# Minibinder variants against a helical surface of Csm2

The binder covered a helical surface of the CRISPR system Cms protein Csm2 from Negativicutes, where small residues lie among tyrosines and charged side chains. A 64-residue minibinder, it met this surface with two helices.

Target sequence: MSTNLVDKAQSVIPSLMQDNRGDIKLKANQIRKFLSAVTTLTNKVNRYKMKHPHEKTLPDDLAAQVQYLRVKMAYQAGRDKAVKDFVEKAQLDAVICGIKNSIETYEKFARYMEALVAYHKYYGGKD

Starting binder sequence: SQEEEEEKKTRAEVLQMEMMFFAGFIQEAIENGEPQAELDKVTRIYNELFAEFKQVMREVAALQ

Structure prediction before any mutation:
Amino acid sequence: MSTNLVDKAQSVIPSLMQDNRGDIKLKANQIRKFLSAVTTLTNKVNRYKMKHPHEKTLPDDLAAQVQYLRVKMAYQAGRDKAVKDFVEKAQLDAVICGIKNSIETYEKFARYMEALVAYHKYYGGKD
Amino acid sequence: SQEEEEEKKTRAEVLQMEMMFFAGFIQEAIENGEPQAELDKVTRIYNELFAEFKQVMREVAALQ
């Protein structure tokens, strides 16, 4: 797994929008919701890899589902300033766009999302 | 409900992934000889996640 995105996750979380008390505004359930959606897709990708063990690219339907995450994230960002701040600072639109159909790049993205959730907790992110 | 049960099961999966990260942080802290304060912090967070995980699993059991 590329450590570049994990290092990025560690730097992103302390930079997020804070309230007057210095607490991160993004709530744990907000970021976990995105991880849940990613987990569902990762399970589908793993099933595909089991059926096609030498394939390095996603089939069109899975690649489309991956790109649809950008739509889901944009919708939530439009509804909540802390989510918008997070999506922008984590550069999620660009990161997901760059996956294209690469299984390896998808897996690096999945680890990035996991790291973001872990560092959110590490830096005192609240419910 | 089935909807409530599935939501709790997904929440449990996410908690398990968070626990895996903090188990790794604990291992790294030990391997790198980091200060006791750092080890204590990541261990405390792991234990909090485990407590949440156990509670969610009790709730799932109650719905079955």

All structures and outcomes were computed predictions, and none was confirmed by experiment. Each mutant was made from, and compared with, the best design so far, called the current lead.

## 1. F22Q

Binder Phe22, in helix 1, lay against target Ala118, Lys121 and Tyr122. F22Q was predicted to destabilize the complex and was dropped. No reliable pose emerged, but polar glutamine probably covered this patch less well than an aromatic ring.

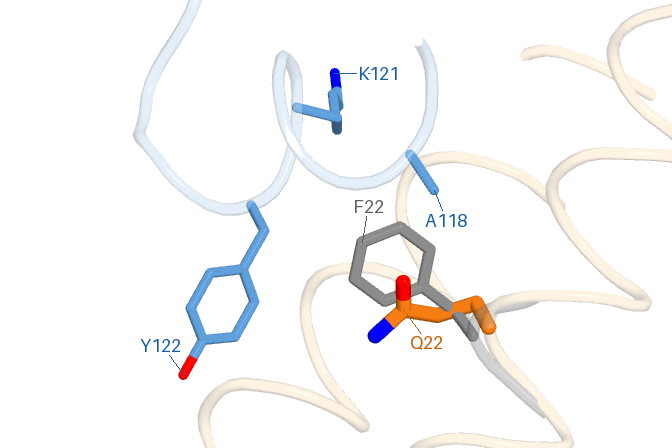
F22Q overlaid on the earlier pose, with the old side chain gray, the new one orange, and target Ala118, Lys121 and Tyr122 blue. These views use one predicted model apiece and draw its polar contacts as dashes; the text goes by what most predictions agree on, which may be fewer bonds.

## 2. F21W

Binder Phe21, in helix 1, touched target Glu114, Ala115 and Ala118. The F21W mutant's predicted binding was far stronger, and it became the current lead. Tryptophan kept those contacts, reached target Val6 and hydrogen-bonded to Glu114. Its larger ring and indole NH probably accounted for the gain.

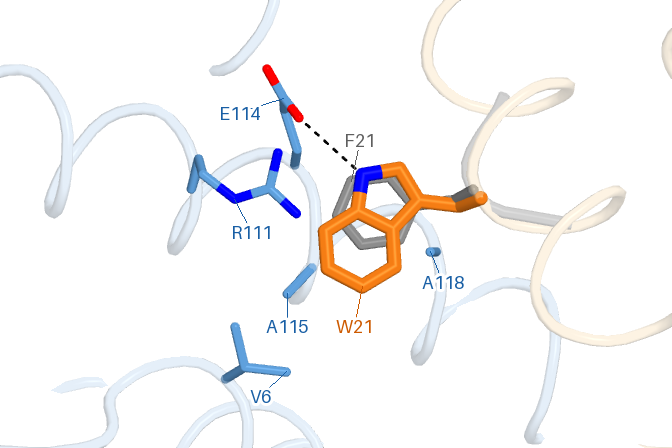
F21W with target Val6, Arg111, Glu114, Ala115 and Ala118.

## 3. E18G/E52V

Binder Glu18 (helix 1) and Glu52 (helix 2) both formed salt bridges with target Arg32, and Glu18 also touched target Val117. Under E18G/E52V, the modelled interface became far weaker, and the lead stood. The mutant could not be placed reliably. Lost charge pairing was a likely cause, and glycine may also have loosened the helix.

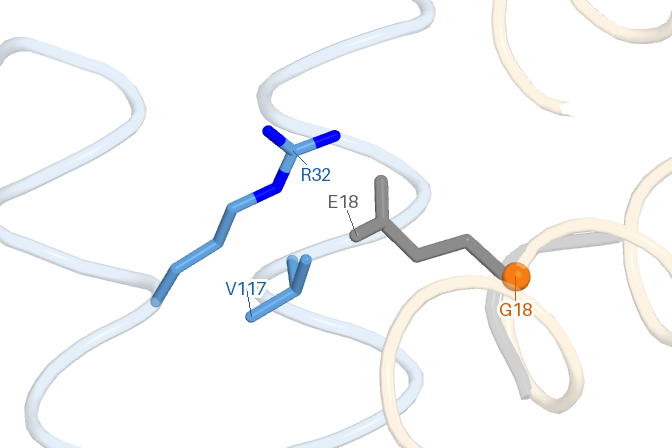
E18G overlaid on the earlier pose, with target Arg32 and Val117.

## 4. T10Q

Binder Thr10, in helix 1, rested on target Ser36. Predicted binding after T10Q was about the same, so threonine stayed. Glutamine only grazed target Ser36 and Thr40, while binder Val14 gained contact with target Arg32, small shifts that may have offset each other.

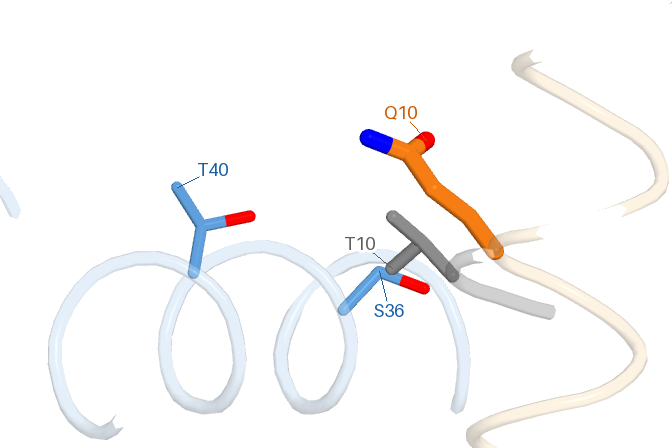
T10Q with target Ser36 and Thr40.

## 5. F25A/E52L

Binder Phe25, in helix 1, covered target Ala118 and Tyr119, while binder Glu52 paired with target Arg32. F25A/E52L was predicted to destabilize the complex greatly and was discarded. Its pose was uncertain, and the loss of the ring, the charge or both could have been responsible.

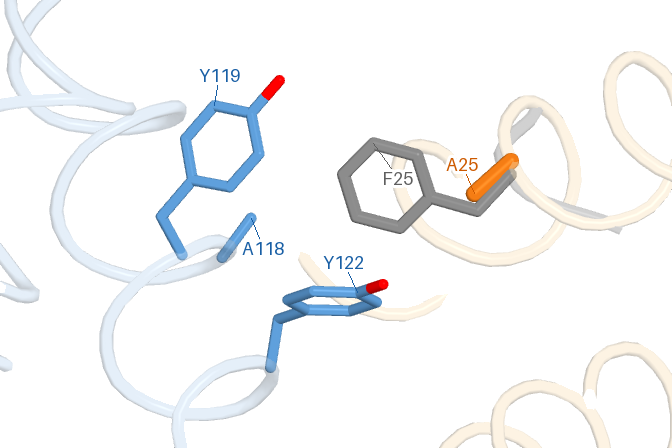
F25A overlaid on the earlier pose, with target Ala118, Tyr119 and Tyr122.

## 6. E13L/E18I

Binder Glu13, in helix 1, touched target Thr39 and hydrogen-bonded to target Asn43; binder Glu18 engaged target Arg32 and Val117. The E13L/E18I mutant's computed binding was far weaker than that of the current lead, which remained. No dependable pose resulted, plausibly because hydrocarbon side chains could supply neither the hydrogen bond nor the salt bridge.

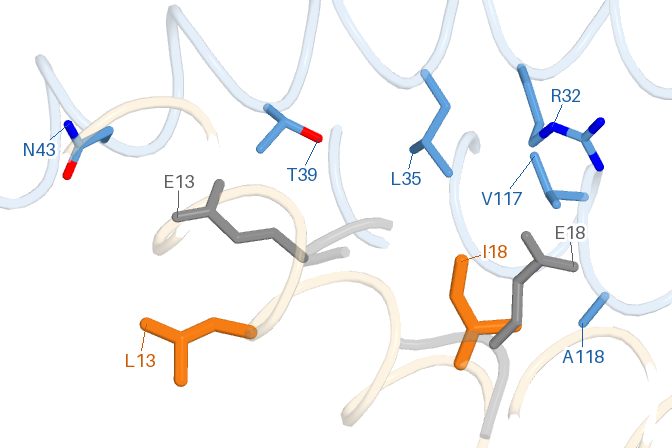
E13L/E18I with target Arg32, Thr39, Asn43 and Val117.

## 7. F22R/L49F

Binder Phe22 sat on target Ala118, Lys121 and Tyr122, and binder Leu49, in helix 2, brushed target Arg32 and Lys121. Under F22R/L49F, the predicted interface became far weaker, and neither replacement was kept. The pose was unresolved. Arginine may have repelled Lys121, or the new phenylalanine may have crowded its neighbours.

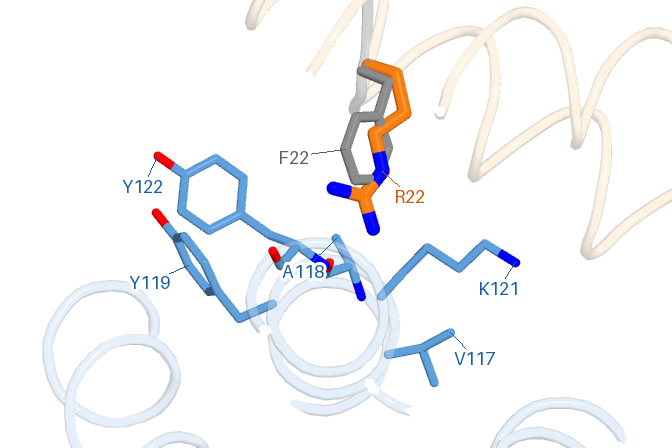
F22R overlaid on the earlier pose, with target Ala118, Lys121 and Tyr122.

## 8. E52L

Binder Glu52, salt-bridged to target Arg32, was here replaced alone. Predicted binding after E52L was far weaker, so glutamate stayed. No trustworthy pose remained, suggesting that the charge pair was important. This replacement could by itself explain the result for F25A/E52L, leaving the contribution of binder Phe25 unknown.

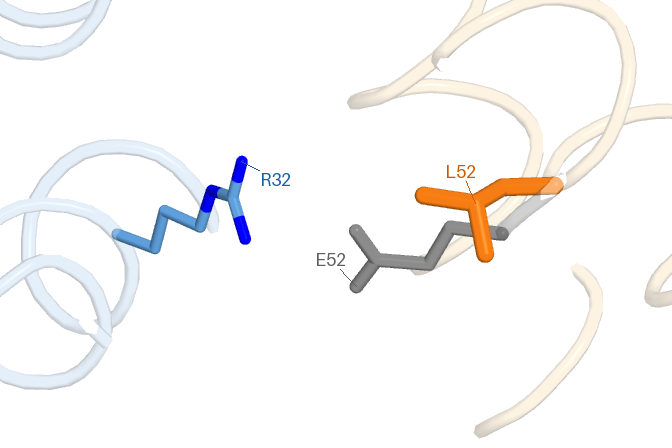
E52L with target Arg32.

## 9. T10I/E13Q

Binder Thr10 touched target Ser36, and binder Glu13 met target Thr39 and Asn43. T10I/E13Q was predicted to stabilize the complex and became the current lead. Isoleucine reached Thr39 as well as Ser36, while glutamine preserved the Thr39 contact and the Asn43 hydrogen bond. Either added packing or removal of an interface charge could have helped.

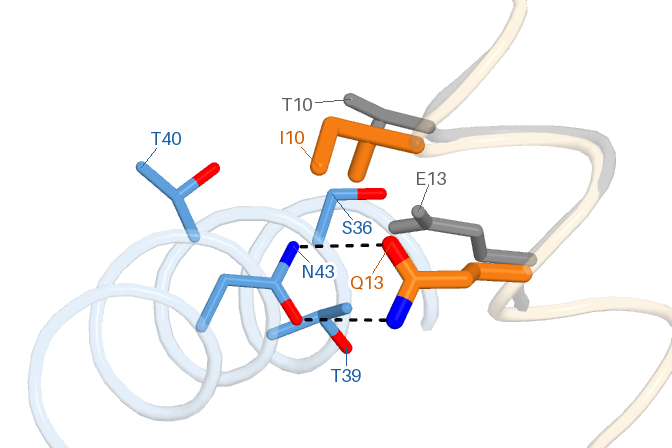
T10I/E13Q with target Ser36, Thr39, Thr40 and Asn43.

## 10. I10R/L15Y

In helix 1, binder Ile10 contacted target Ser36 and Thr39, and binder Leu15 skimmed target Arg32. The I10R/L15Y mutant's predicted binding was far weaker, and it was set aside. It lacked a reliable pose; extra bulk or added positive charge near Arg32 may have interfered.

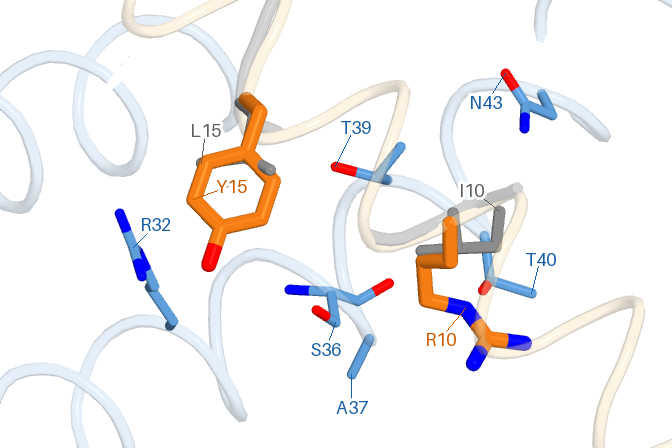
I10R/L15Y overlaid on the earlier pose, with target Arg32, Ser36 and Thr39.

## 11. M17I/M20R

In helix 1, binder Met17 lay against target Glu114, whereas binder Met20 had no persistent target contact. Under M17I/M20R, the modelled interface became stronger, and both replacements were carried forward. Ile17 still touched Glu114 and Arg20 found no steady partner, so the contacts did not explain the gain.

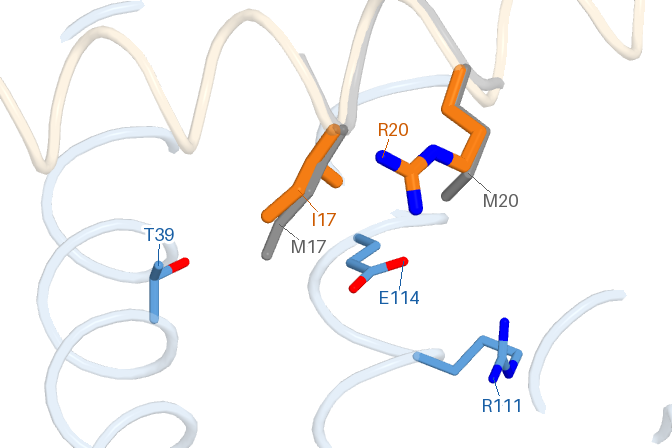
M17I/M20R with target Thr39, Arg111 and Glu114.

## 12. F22R/I45A

Binder Phe22 and Ile45 (helix 2) both contacted target Lys121, with Phe22 also covering target Ala118 and Tyr122. Computed binding after F22R/I45A was far weaker, and the lead was retained. The binder could not be positioned with confidence, perhaps because nonpolar packing around Lys121 had given way to a like charge and a gap.

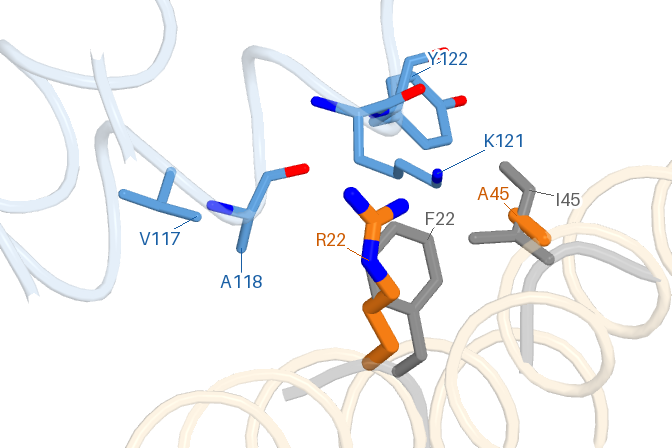
F22R/I45A overlaid on the earlier pose, with target Ala118, Lys121 and Tyr122.

## 13. R11L

Binder Arg11, in helix 1, sat near the like charge of target Arg32. R11L was predicted to leave the complex about as stable and was not adopted. Leucine grazed Arg32, binder Val14 gained contact with that residue, and binder Glu52 formed a salt bridge with target Lys121. The apparent repulsion had probably cost little.

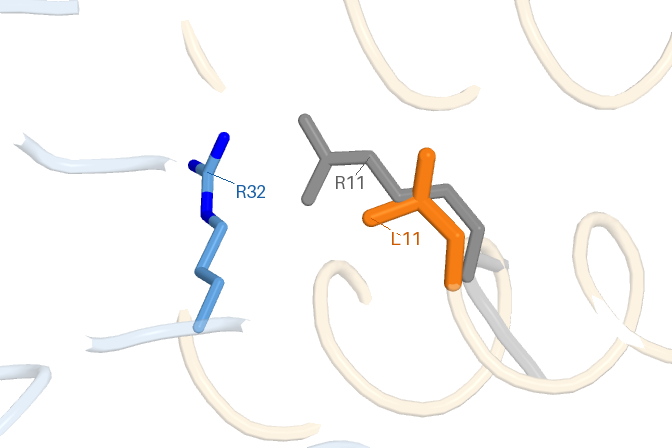
R11L with target Arg32.

## 14. I17N/E52Q

Binder Ile17 touched target Glu114, and binder Glu52 paired with target Arg32. The I17N/E52Q mutant's predicted binding was weaker than that of the current lead, which stood. Asparagine still touched Glu114, but glutamine only brushed Arg32. The lost salt bridge was the likelier cause, although neither replacement was isolated.

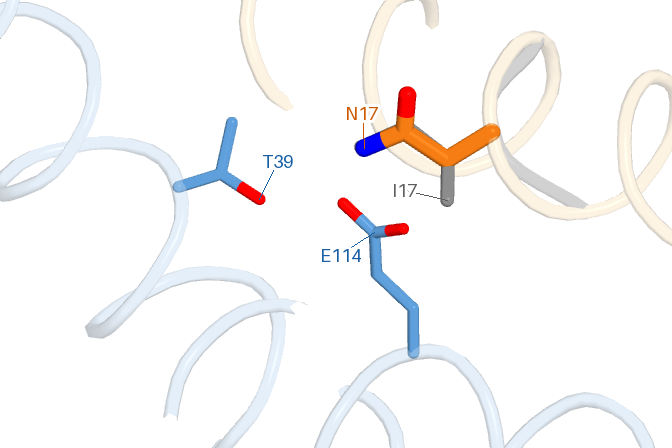
I17N with target Thr39 and Glu114.

## 15. E18H/E48R

Binder Glu18 engaged target Arg32 and Val117, while binder Glu48, in helix 2, had no lasting target contact. Under E18H/E48R, the predicted interface became far weaker, and the mutant was dropped. Its pose was uncertain. Histidine presumably could not sustain the salt bridge, and the charge reversal may have compounded the loss.

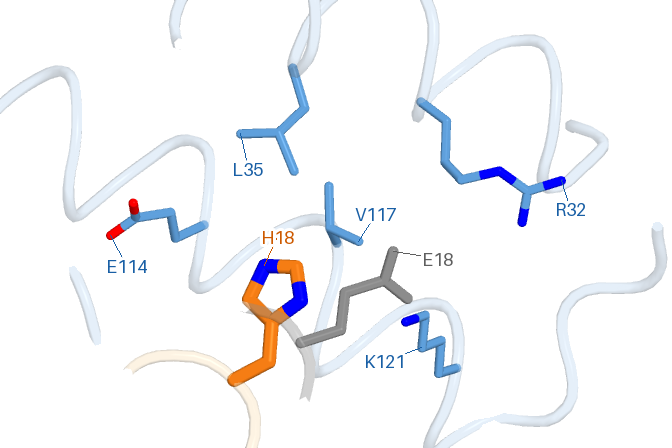
E18H with target Arg32, Leu35 and Val117.

## 16. R11W

Binder Arg11 still lay close to target Arg32. Predicted binding after R11W was about the same, so arginine stayed. Tryptophan rested against target Asn29 and Arg32, and binder Val14 also reached Arg32. These added contacts apparently brought little net benefit.

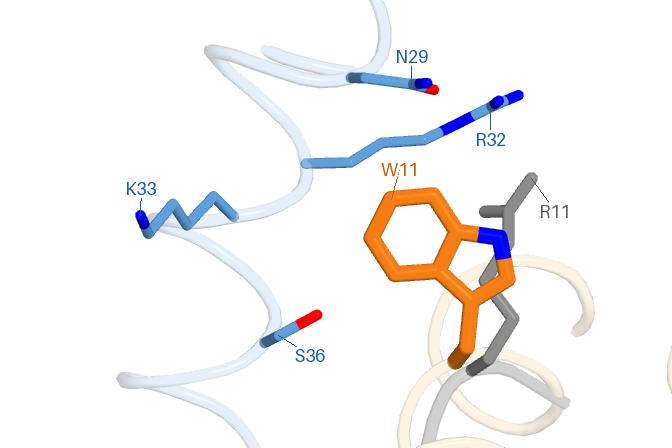
R11W with target Asn29, Arg32, Lys33 and Ser36.

## 17. W21H/K41W

Binder Trp21 contacted target Val6, Arg111, Glu114, Ala115 and Ala118, hydrogen-bonding to Glu114. Binder Lys41, in helix 2, touched target Tyr122 and hydrogen-bonded to its backbone. W21H/K41W was predicted to destabilize the complex greatly and was discarded. No reliable pose emerged; the smaller ring at position 21, the loss of lysine's hydrogen bond or both may have contributed.

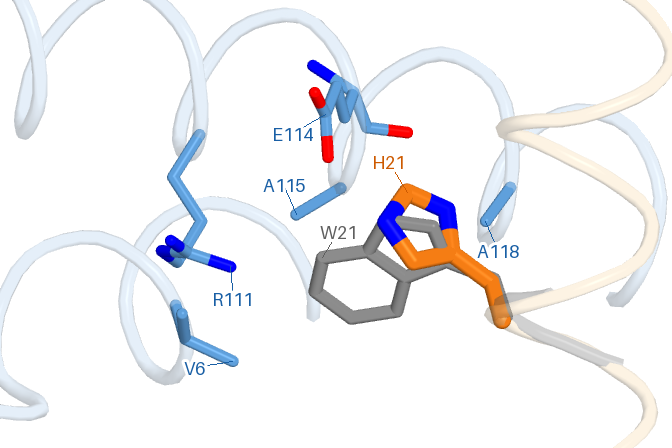
W21H overlaid on the earlier pose, with target Val6, Arg111, Glu114, Ala115 and Ala118.

## 18. I10L/V42Y

Binder Ile10 touched target Ser36, and binder Val42, in helix 2, touched target Tyr122. The I10L/V42Y mutant's computed binding was weaker, and it was not kept. Both contacts persisted and leucine reached target Thr39, but binder Glu38 lost its packing against Tyr122, possibly displaced by the bulky new tyrosine.

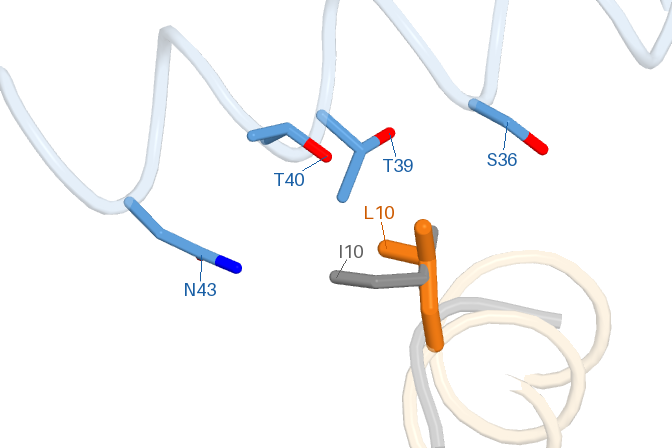
I10L with target Ser36, Thr39, Thr40 and Asn43.

## Final design and target preferences

The best design carried T10I/E13Q/M17I/M20R/F21W and was predicted to bind far more strongly than the start, with a confidently modelled interface.

Final binder sequence: SQEEEEEKKIRAQVLQIEMRWFAGFIQEAIENGEPQAELDKVTRIYNELFAEFKQVMREVAALQ

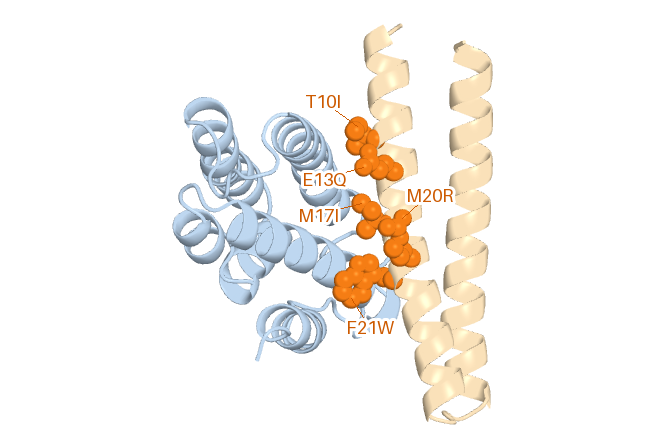
The final complex, with the target pale blue, the binder pale orange and side chains that differ from the start as orange spheres.

The predictions favored aromatic binder residues around target Ala118: tryptophan at position 21, hydrogen-bonded to target Glu114, and phenylalanine at 22. They also favored glutamates at binder positions 18 and 52 facing target Arg32, although only position 52 was tested alone. Binder Ile10 with Gln13, and Ile17 with Arg20, were favored as pairs, while position 11 tolerated leucine and tryptophan.

The predictions argued against removing either glutamate or placing a polar or positive side chain at binder position 22. On the weaker evidence of double replacements, they also disfavored smaller residues at 21 and 45, arginine at 10, and large aromatics at 41 and 42 beside target Tyr122.